# A minibinder on the strands and loops of a YjbF family lipoprotein

The surface covered in this study belongs to a YjbF family lipoprotein from Roseobacteraceae. It consists of neighbouring β-strands bearing nonpolar side chains, bordered by charged residues and a proline-containing loop.

Target sequence: MRSLVLCLALTLLTGCDRVREAIPLFGGAAPEPLPPITAAELAALPGPLIRVDLPVTGASARLGLAATNGPHRTYISPDQIGLVLRDGTLVATRGFSYDLMFADNEETRTALRSGGGSALVRVHRTLDGERHEVISSFVCDLRPAGTDTLAIAGQSVRTQLLRESCTGPEADFVNKYWIAPGGTLRKSIEWVGPETGYAEITHLRP

Starting binder, 71 residues: MKLENFKSASFQREGDKLYLVVYYEDGTYETFDADPEENPNFEYILKVLKTDKETYKRIYKAVKKQVFGDE

Co-folded model of the target and the binder:
Amino acid sequence: MRSLVLCLALTLLTGCDRVREAIPLFGGAAPEPLPPITAAELAALPGPLIRVDLPVTGASARLGLAATNGPHRTYISPDQIGLVLRDGTLVATRGFSYDLMFADNEETRTALRSGGGSALVRVHRTLDGERHEVISSFVCDLRPAGTDTLAIAGQSVRTQLLRESCTGPEADFVNKYWIAPGGTLRKSIEWVGPETGYAEITHLRP
Amino acid sequence: MKLENFKSASFQREGDKLYLVVYYEDGTYETFDADPEENPNFEYILKVLKTDKETYKRIYKAVKKQVFGDE
Repeated sequence: MRSLVLCLALTLLTGCDRVREAIPLFGGAAPEPLPPITAAELAALPGPLIRVDLPVTGASARLGLAATNGPHRTYISPDQIGLVLRDGTLVATRGFSYDLMFADNEETRTALRSGGGSALVRVHRTLDGERHEVISSFVCDLRPAGTDTLAIAGQSVRTQLLRESCTGPEADFVNKYWIAPGGTLRKSIEWVGPETGYAEITHLRP
Repeated sequence: MKLENFKSASFQREGDKLYLVVYYEDGTYETFDADPEENPNFEYILKVLKTDKETYKRIYKAVKKQVFGDE
């Protein structure tokens, strides 16, 4: 009787995946994040390269540069998931269930070059569940938040960390930017929208 | 106008005009002219967007640029 009740409680926690039900206590074929890229792997790949992690889903991918259109660089995964970056910052997604259609982050980009700023205007267009565009505004403060050392392809990269605290009628969020000497963005954590949450973007090769 | 019942707000285009639409938890909504020169309820909009007059003017300009394009 006790063993049967215990087994029933565990089955309620495992969900619908049959592979997950075969694994007793740590159920699931939850997505495993890609391991960190090695120097040899990076050397074998051509051109600019980013890594994207989506913490809400646990998904991760490597995206190569597929197109440049004026100041916009489009990175695409083999699975046709896309990010559009400007000056290394996120301005759009493609192929997400709830895409960021466009982010006007011009004031943030200017403030990143200046080391900070207050009352920065940010405007996002996103899709809702019926594919209608939602236009949301945010007011942000960008402030230095110390230094941090990143490990990228087996190399240590010294950076300055900046935090962008944003408020708006749909959400409050905090973006983060890791800037290497010379002004190159090497990592960011940027809000996509309420359904997707944050994208963590690592510039493996700028 | 009940900020405590506030659910969300977004900008909406109708032809050549921009509006701010404020949605409430009870399923009702209010529509305001987004133009700061045309809106008698401007102080309410500032509370909804958690901003001040000068910053809102920059928001409005940025939304117009995104929706109608830069001139």

In the starting design, binder Phe11 makes backbone hydrogen bonding with target Ile135, while binder Phe6, Ala9 and Leu49 gather around target Pro169. The binder's second helix lays Ile59 and Val63 across target Val121, Val123, Ile135 and Ser137. From the same helix, Arg58 and Lys65 form salt bridges with target Glu107 and Glu106, and Gln66 reaches target Phe102.

All structures and shifts in binding described here are computed, and none has been checked by experiment. Each variant carries substitutions in the binder and is compared with the parent sequence, the best design up to that point.

## R13Q and D33N

With R13Q and D33N together, predicted binding is stronger. Both substitutions replace a charge with a neutral amide, in the binder's first and third strands, and neither position holds a steady contact with the target before or after. Elsewhere, binder Ser10 and Lys50 gain hydrogen bonds to the backbone of target Ile135 and Gly168, Lys50 settles against target Thr167, and binder Ala9 leaves target Pro169. The effect may be indirect and cannot be assigned to either substitution. Both enter the parent sequence.

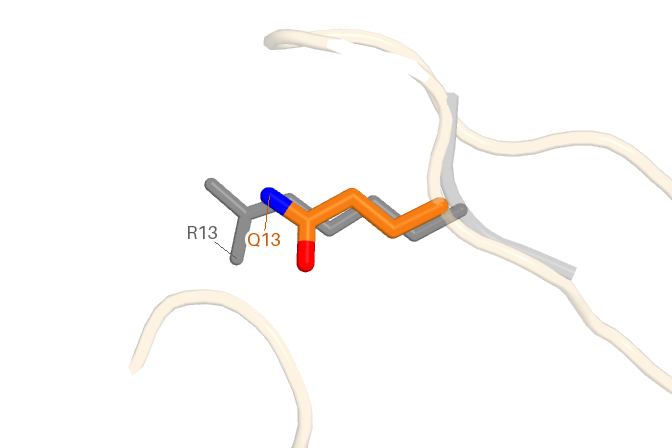
R13Q is shown with the old side chain in gray and the new one in orange; target residues, blue in the close-ups, are too distant to appear here. The close-ups each come from a single predicted structure, whose polar contacts are dashed; the discussion ignores those that don't recur across predictions.

## K7I and L49I

The variant carrying K7I and L49I comes out behind in the prediction. In the binder's first strand, Lys7 grazes target Glu170, whereas Ile7 grazes Pro169. In the first helix, Ile49 rests on that proline as Leu49 does. Binder Ala9 returns to the proline, but the hydrogen bonds from binder Ser10 and Lys50 disappear. Removing a positive charge near a glutamate, or placing a β-branched residue in a helix, could each contribute. Neither substitution is kept.

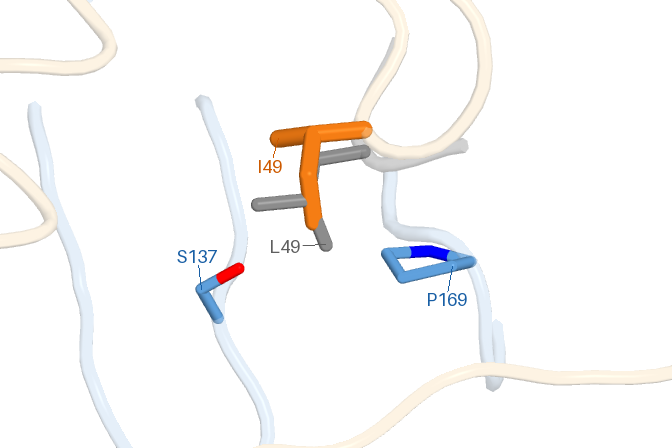
L49I is shown with target Ser137 and Pro169.

## V48W and Q66R

Predicted binding is much weaker with V48W and Q66R. Position 48, in the binder's first helix, only brushes target Pro169 as either valine or tryptophan. Binder Gln66 lies against target Phe102 and hydrogen-bonds to Arg125 and the backbone of Val123. Arg66 keeps the phenylalanine contact but loses these bonds and brings a positive charge close to Arg125. Binder Ser10 and Lys50 also lose their hydrogen bonds, although Lys50 finds a salt bridge with target Asp172. Repulsion between the arginines is a plausible cause, though the tryptophan may share responsibility. The parent sequence stands.

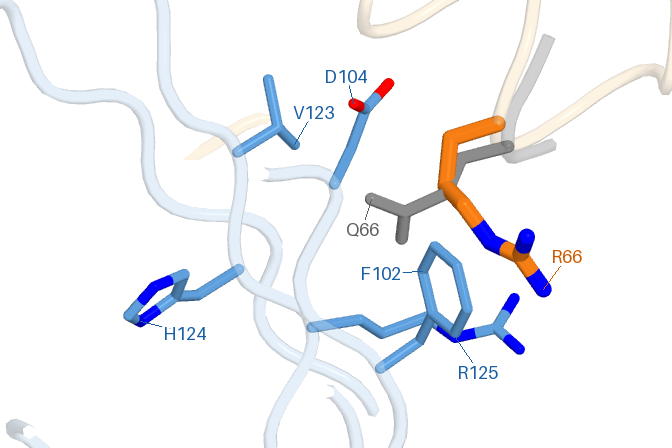
Q66R is shown among target Phe102, Asp104, Val123, His124 and Arg125.

## S8G

S8G leaves predicted binding about the same. Ser8, in the binder's first strand, leans on target Glu170, and glycine retains only a glancing contact, while neighbouring Ala9 regains target Pro169. The serine side chain appears to contribute little, and the substitution is not adopted.

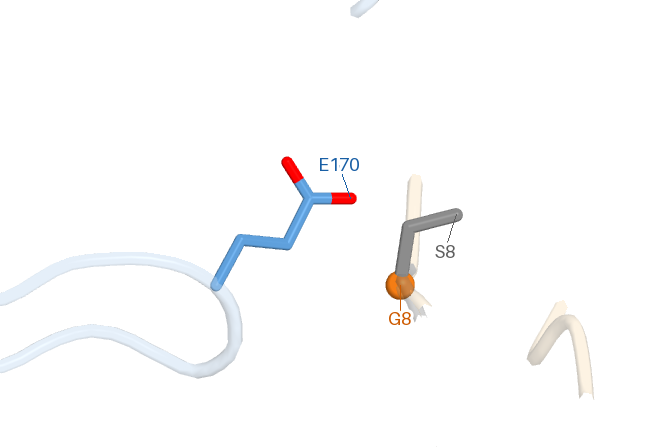
S8G is shown beside target Glu170, with the old binder laid onto the new pose.

## Q66K

On its own, Q66K comes out behind in the prediction. Binder Lys66 lies against target Phe102 and Asp104, without a salt bridge to the aspartate and without glutamine's hydrogen bonds to Val123 and Arg125. Taken with the arginine variant, this suggests that a positive charge is poorly suited to a site bordered by target Arg125. The parent sequence keeps Gln66.

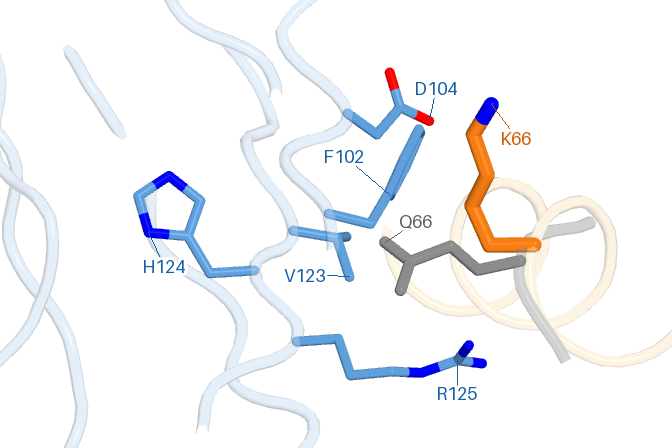
Q66K is shown among target Phe102, Asp104, Val123, His124 and Arg125.

## S8Y and F11P

Combining S8Y with F11P makes predicted binding far weaker. Binder Tyr8 covers target Pro169 as well as Glu170. Pro11 still touches target Ile135, but the backbone hydrogen bonding of Phe11 is gone. The binder shifts on the target, and its Ser10 and Lys50 lose their hydrogen bonds. Proline has no amide hydrogen to donate and fits poorly in a β-strand, so disrupted strand pairing is the likely explanation, although the tyrosine's effect is not separated. Both are discarded.

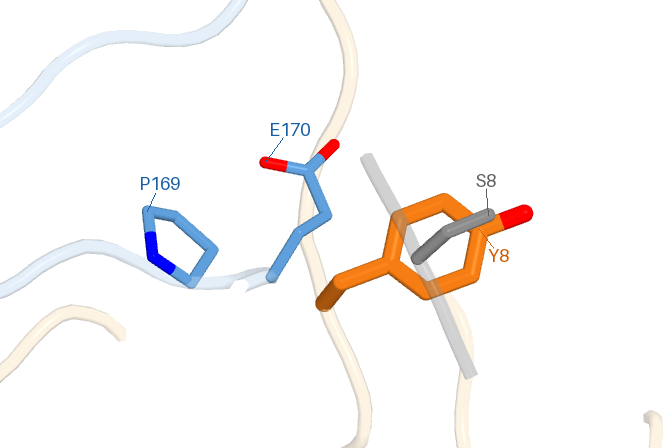
S8Y is shown with target Pro169 and Glu170.

## A62K

Predicted binding is essentially unchanged by A62K. Ala62, in the binder's second helix, hardly reaches target Asp104, Val121 and Val123. Lysine packs against these and Glu107, and forms salt bridges with Asp104 and Glu106. Meanwhile, binder Lys65 loses its bridge to Glu106, and binder Gln66 loses a hydrogen bond to target Arg125. The new interactions seem to replace existing ones, and Ala62 stays.

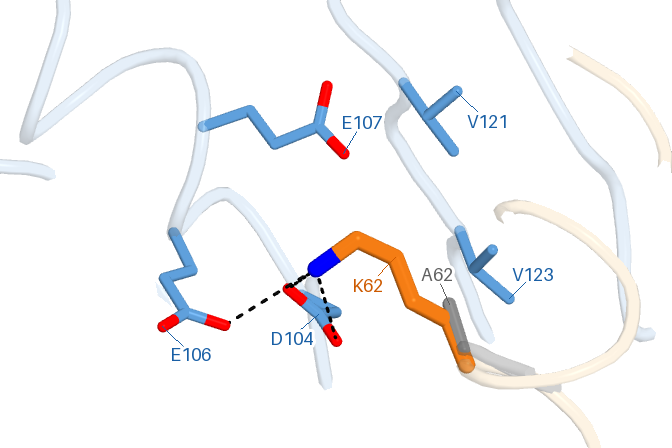
A62K is shown with target Asp104, Glu106, Glu107, Val121 and Val123.

## A9V

The A9V variant comes out level with the parent sequence in the prediction. Valine preserves the hydrogen bond between the backbone of this first-strand position and target Glu170, and adds packing against target Pro169. That extra nonpolar contact brings no evident benefit, so alanine is retained.

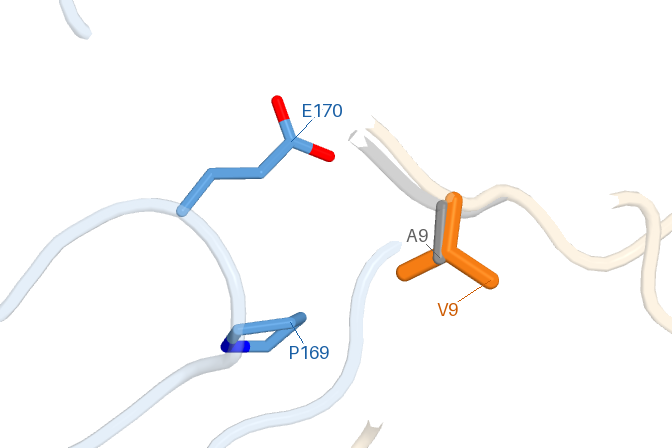
A9V is shown with target Pro169 and Glu170.

## Q66M

With Q66M alone, predicted binding is stronger. Methionine gives up the hydrogen bonds of binder Gln66 and instead packs against target Phe102, Val123 and Arg125. A flexible, uncharged side chain probably suits a site lined by an aromatic ring, a valine and the aliphatic part of an arginine. Since lysine and methionine both forfeit the hydrogen bonds, charge and packing better explain their opposite outcomes. Met66 joins Gln13 and Asn33 in the parent sequence.

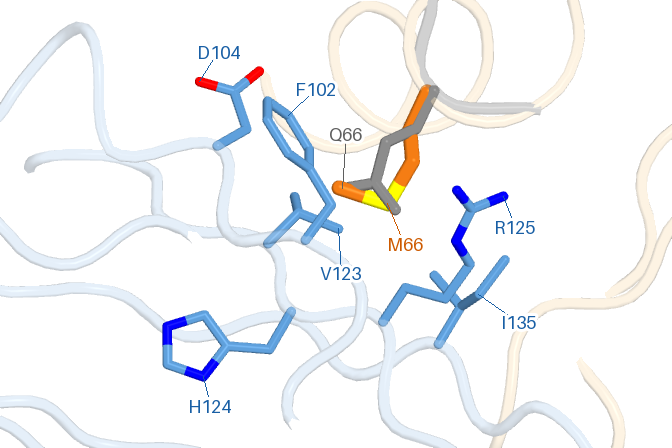
Q66M is shown among target Phe102, Asp104, Val123, His124, Arg125 and Ile135.

## S8G and N39S

Pairing S8G with N39S makes no appreciable difference to predicted binding. In this parent sequence, binder Ser8 only skims target Glu170, as does glycine. Position 39 lies in a binder loop with no lasting target contact as asparagine or serine. The interface is scarcely altered, and neither change is carried forward.

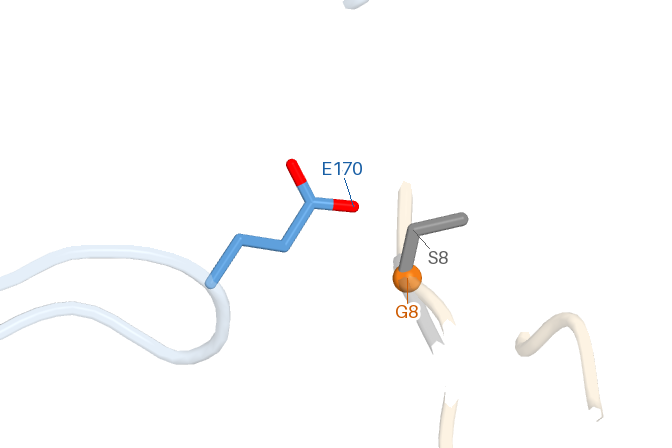
S8G is shown beside target Glu170.

## K7E and I59Q

K7E and I59Q together give weaker predicted binding. Binder Glu7 brushes target Pro169, where Lys7 brushes Glu170. Binder Gln59 keeps isoleucine's contacts with target Val121 and Ser137 and adds a hydrogen bond to the serine. However, binder Phe6 loses target Glu170, and binder Ser10 loses its bond to target Ile135. The cost may come from placing a polar amide against valine, or an acid near Glu170. The parent sequence is unchanged.

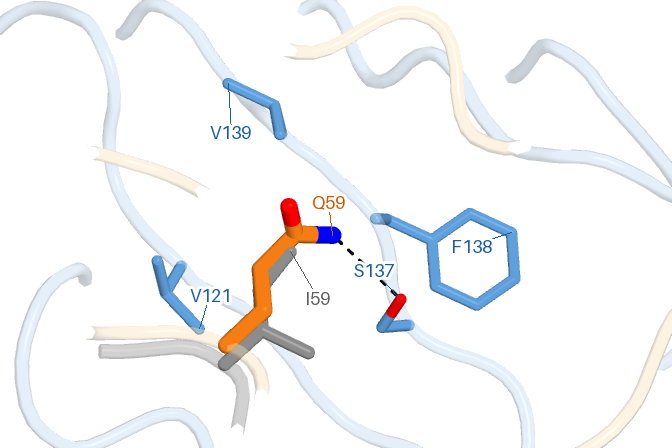
I59Q is shown with target Val121, Ser137, Phe138 and Val139.

## T51V

Predicted binding holds roughly steady with T51V. Threonine and the similarly shaped valine both sit in a binder loop, just within reach of target Val139. Binder Ala9 gains target Pro169, while binder Phe6, Ser10 and Thr55 lose contacts with target Glu170, Ile135 and Val139, respectively. These contacts can apparently vary at little net cost. Thr51 remains.

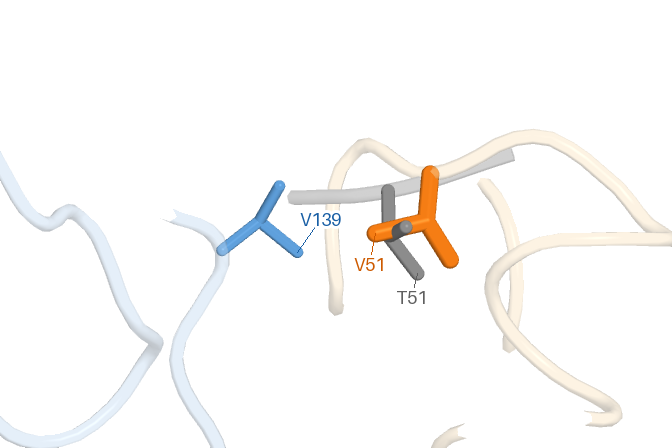
T51V is shown beside target Val139.

## S8G and A62T

The combination of S8G and A62T comes out neither ahead nor behind in the prediction. Binder position 8 stays at the fringe of target Glu170. Binder Thr62 fits more closely than alanine against target Asp104, Val121 and Val123, but, as with lysine, filling this space yields no clear return. The pair is set aside.

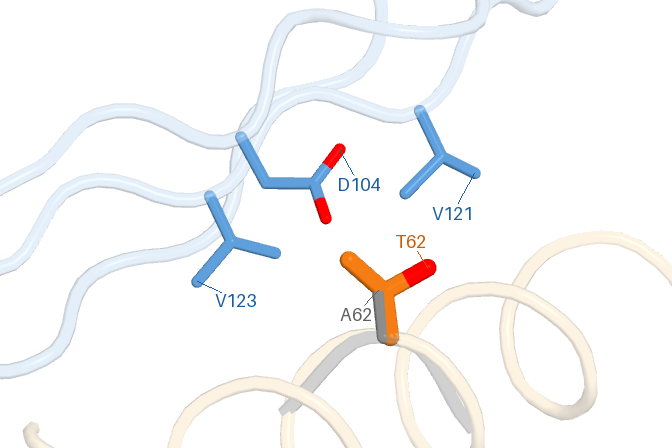
A62T is shown with target Asp104, Val121 and Val123.

## F6V and S10V

With F6V and S10V, predicted binding stays about the same. Phe6, in a binder loop, lies on target Pro169 and Glu170, whereas valine makes no steady contact. Binder Val10 keeps serine's contact with target Val134 and adds Glu170, but lacks the hydroxyl to bond with the backbone of Ile135. Binder Ala9 picks up Pro169. The new packing may offset the losses, or the lost contacts may matter little. Neither substitution is retained.

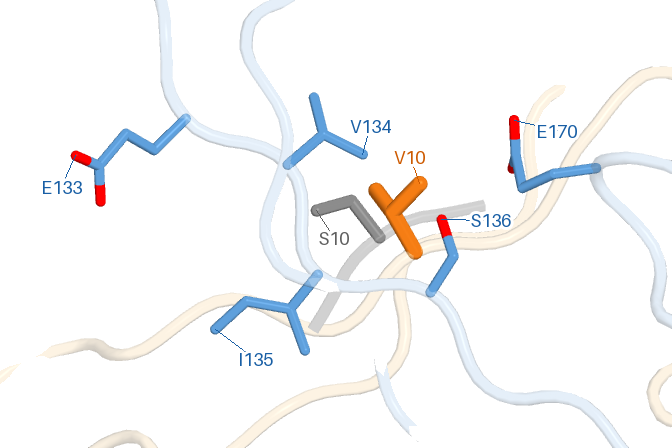
S10V is shown with target Glu133, Val134, Ile135, Ser136 and Glu170.

## F6V and S8G

F6V combined with S8G also leaves predicted binding much as it was. Binder Val6 only grazes target Pro169, binder Gly8 lightly touches Pro169 and Glu170, and binder Ala9 again moves against the proline. The aromatic ring at position 6 thus appears dispensable, although the parent sequence keeps Phe6 and Ser8.

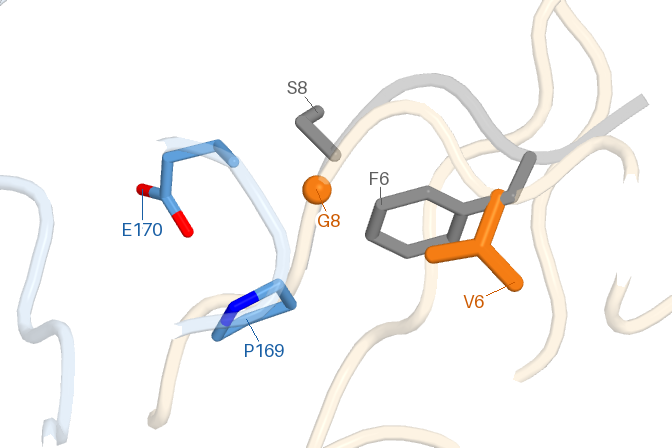
F6V and S8G are shown with target Pro169 and Glu170.

## L46M and A62T

The variant with L46M and A62T runs about even with the parent sequence in the prediction. Position 46, in the binder's first helix, has no steady target contact as leucine or methionine. Binder Thr62 again closes on target Asp104, Val121 and Val123 with no apparent advantage. Neither is adopted.

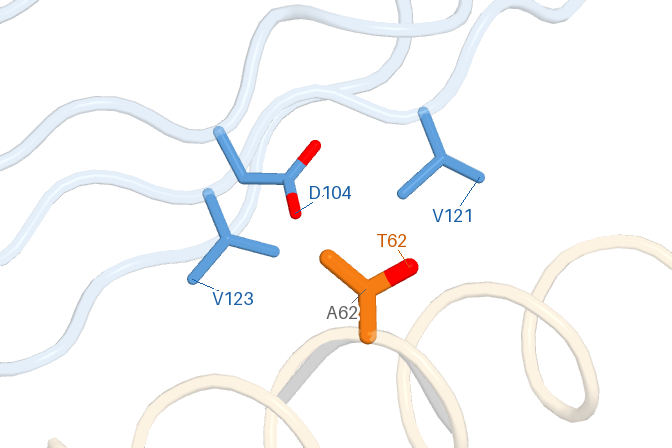
A62T is shown with target Asp104, Val121 and Val123.

## What the target wants from a binder

The best design carries R13Q, D33N and Q66M. Its predicted binding is much stronger than that of the starting design, and its interface is modelled with confidence.

Final binder: MKLENFKSASFQQEGDKLYLVVYYEDGTYETFNADPEENPNFEYILKVLKTDKETYKRIYKAVKKMVFGDE

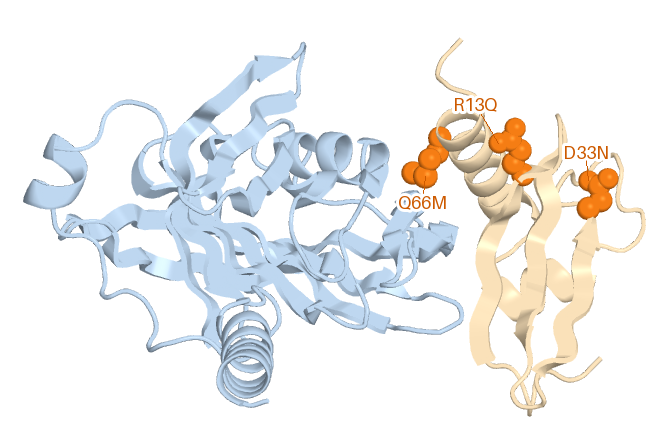
The whole final complex is shown with the target in pale blue, the binder in pale orange and the side chains that differ from the start as orange spheres.

The predictions favor a binder that pairs its backbone with target Ile135 through a strand-compatible residue such as Phe11, and covers the adjoining strands with nonpolar side chains such as Ile59 and Val63. The clearest preference is at binder position 66, where methionine suits target Phe102, Val123 and Arg125 better than glutamine or lysine does. Binder Arg58 and Lys65 complement target Asp104, Glu106 and Glu107, although they, like Val63, are never substituted. Neutral amides at binder positions 13 and 33 are favored as a pair.

Around target Pro169, binder Leu49 supplies steady packing, while positions 6, 8, 9 and 10 tolerate small side chains. Enlarging binder position 62 adds contacts without a predicted gain. The predictions argue against a positive charge beside target Arg125. Less certainly, because these changes are seen only in pairs, they disfavor proline at binder position 11, a polar residue at 59 and the loss of Lys7.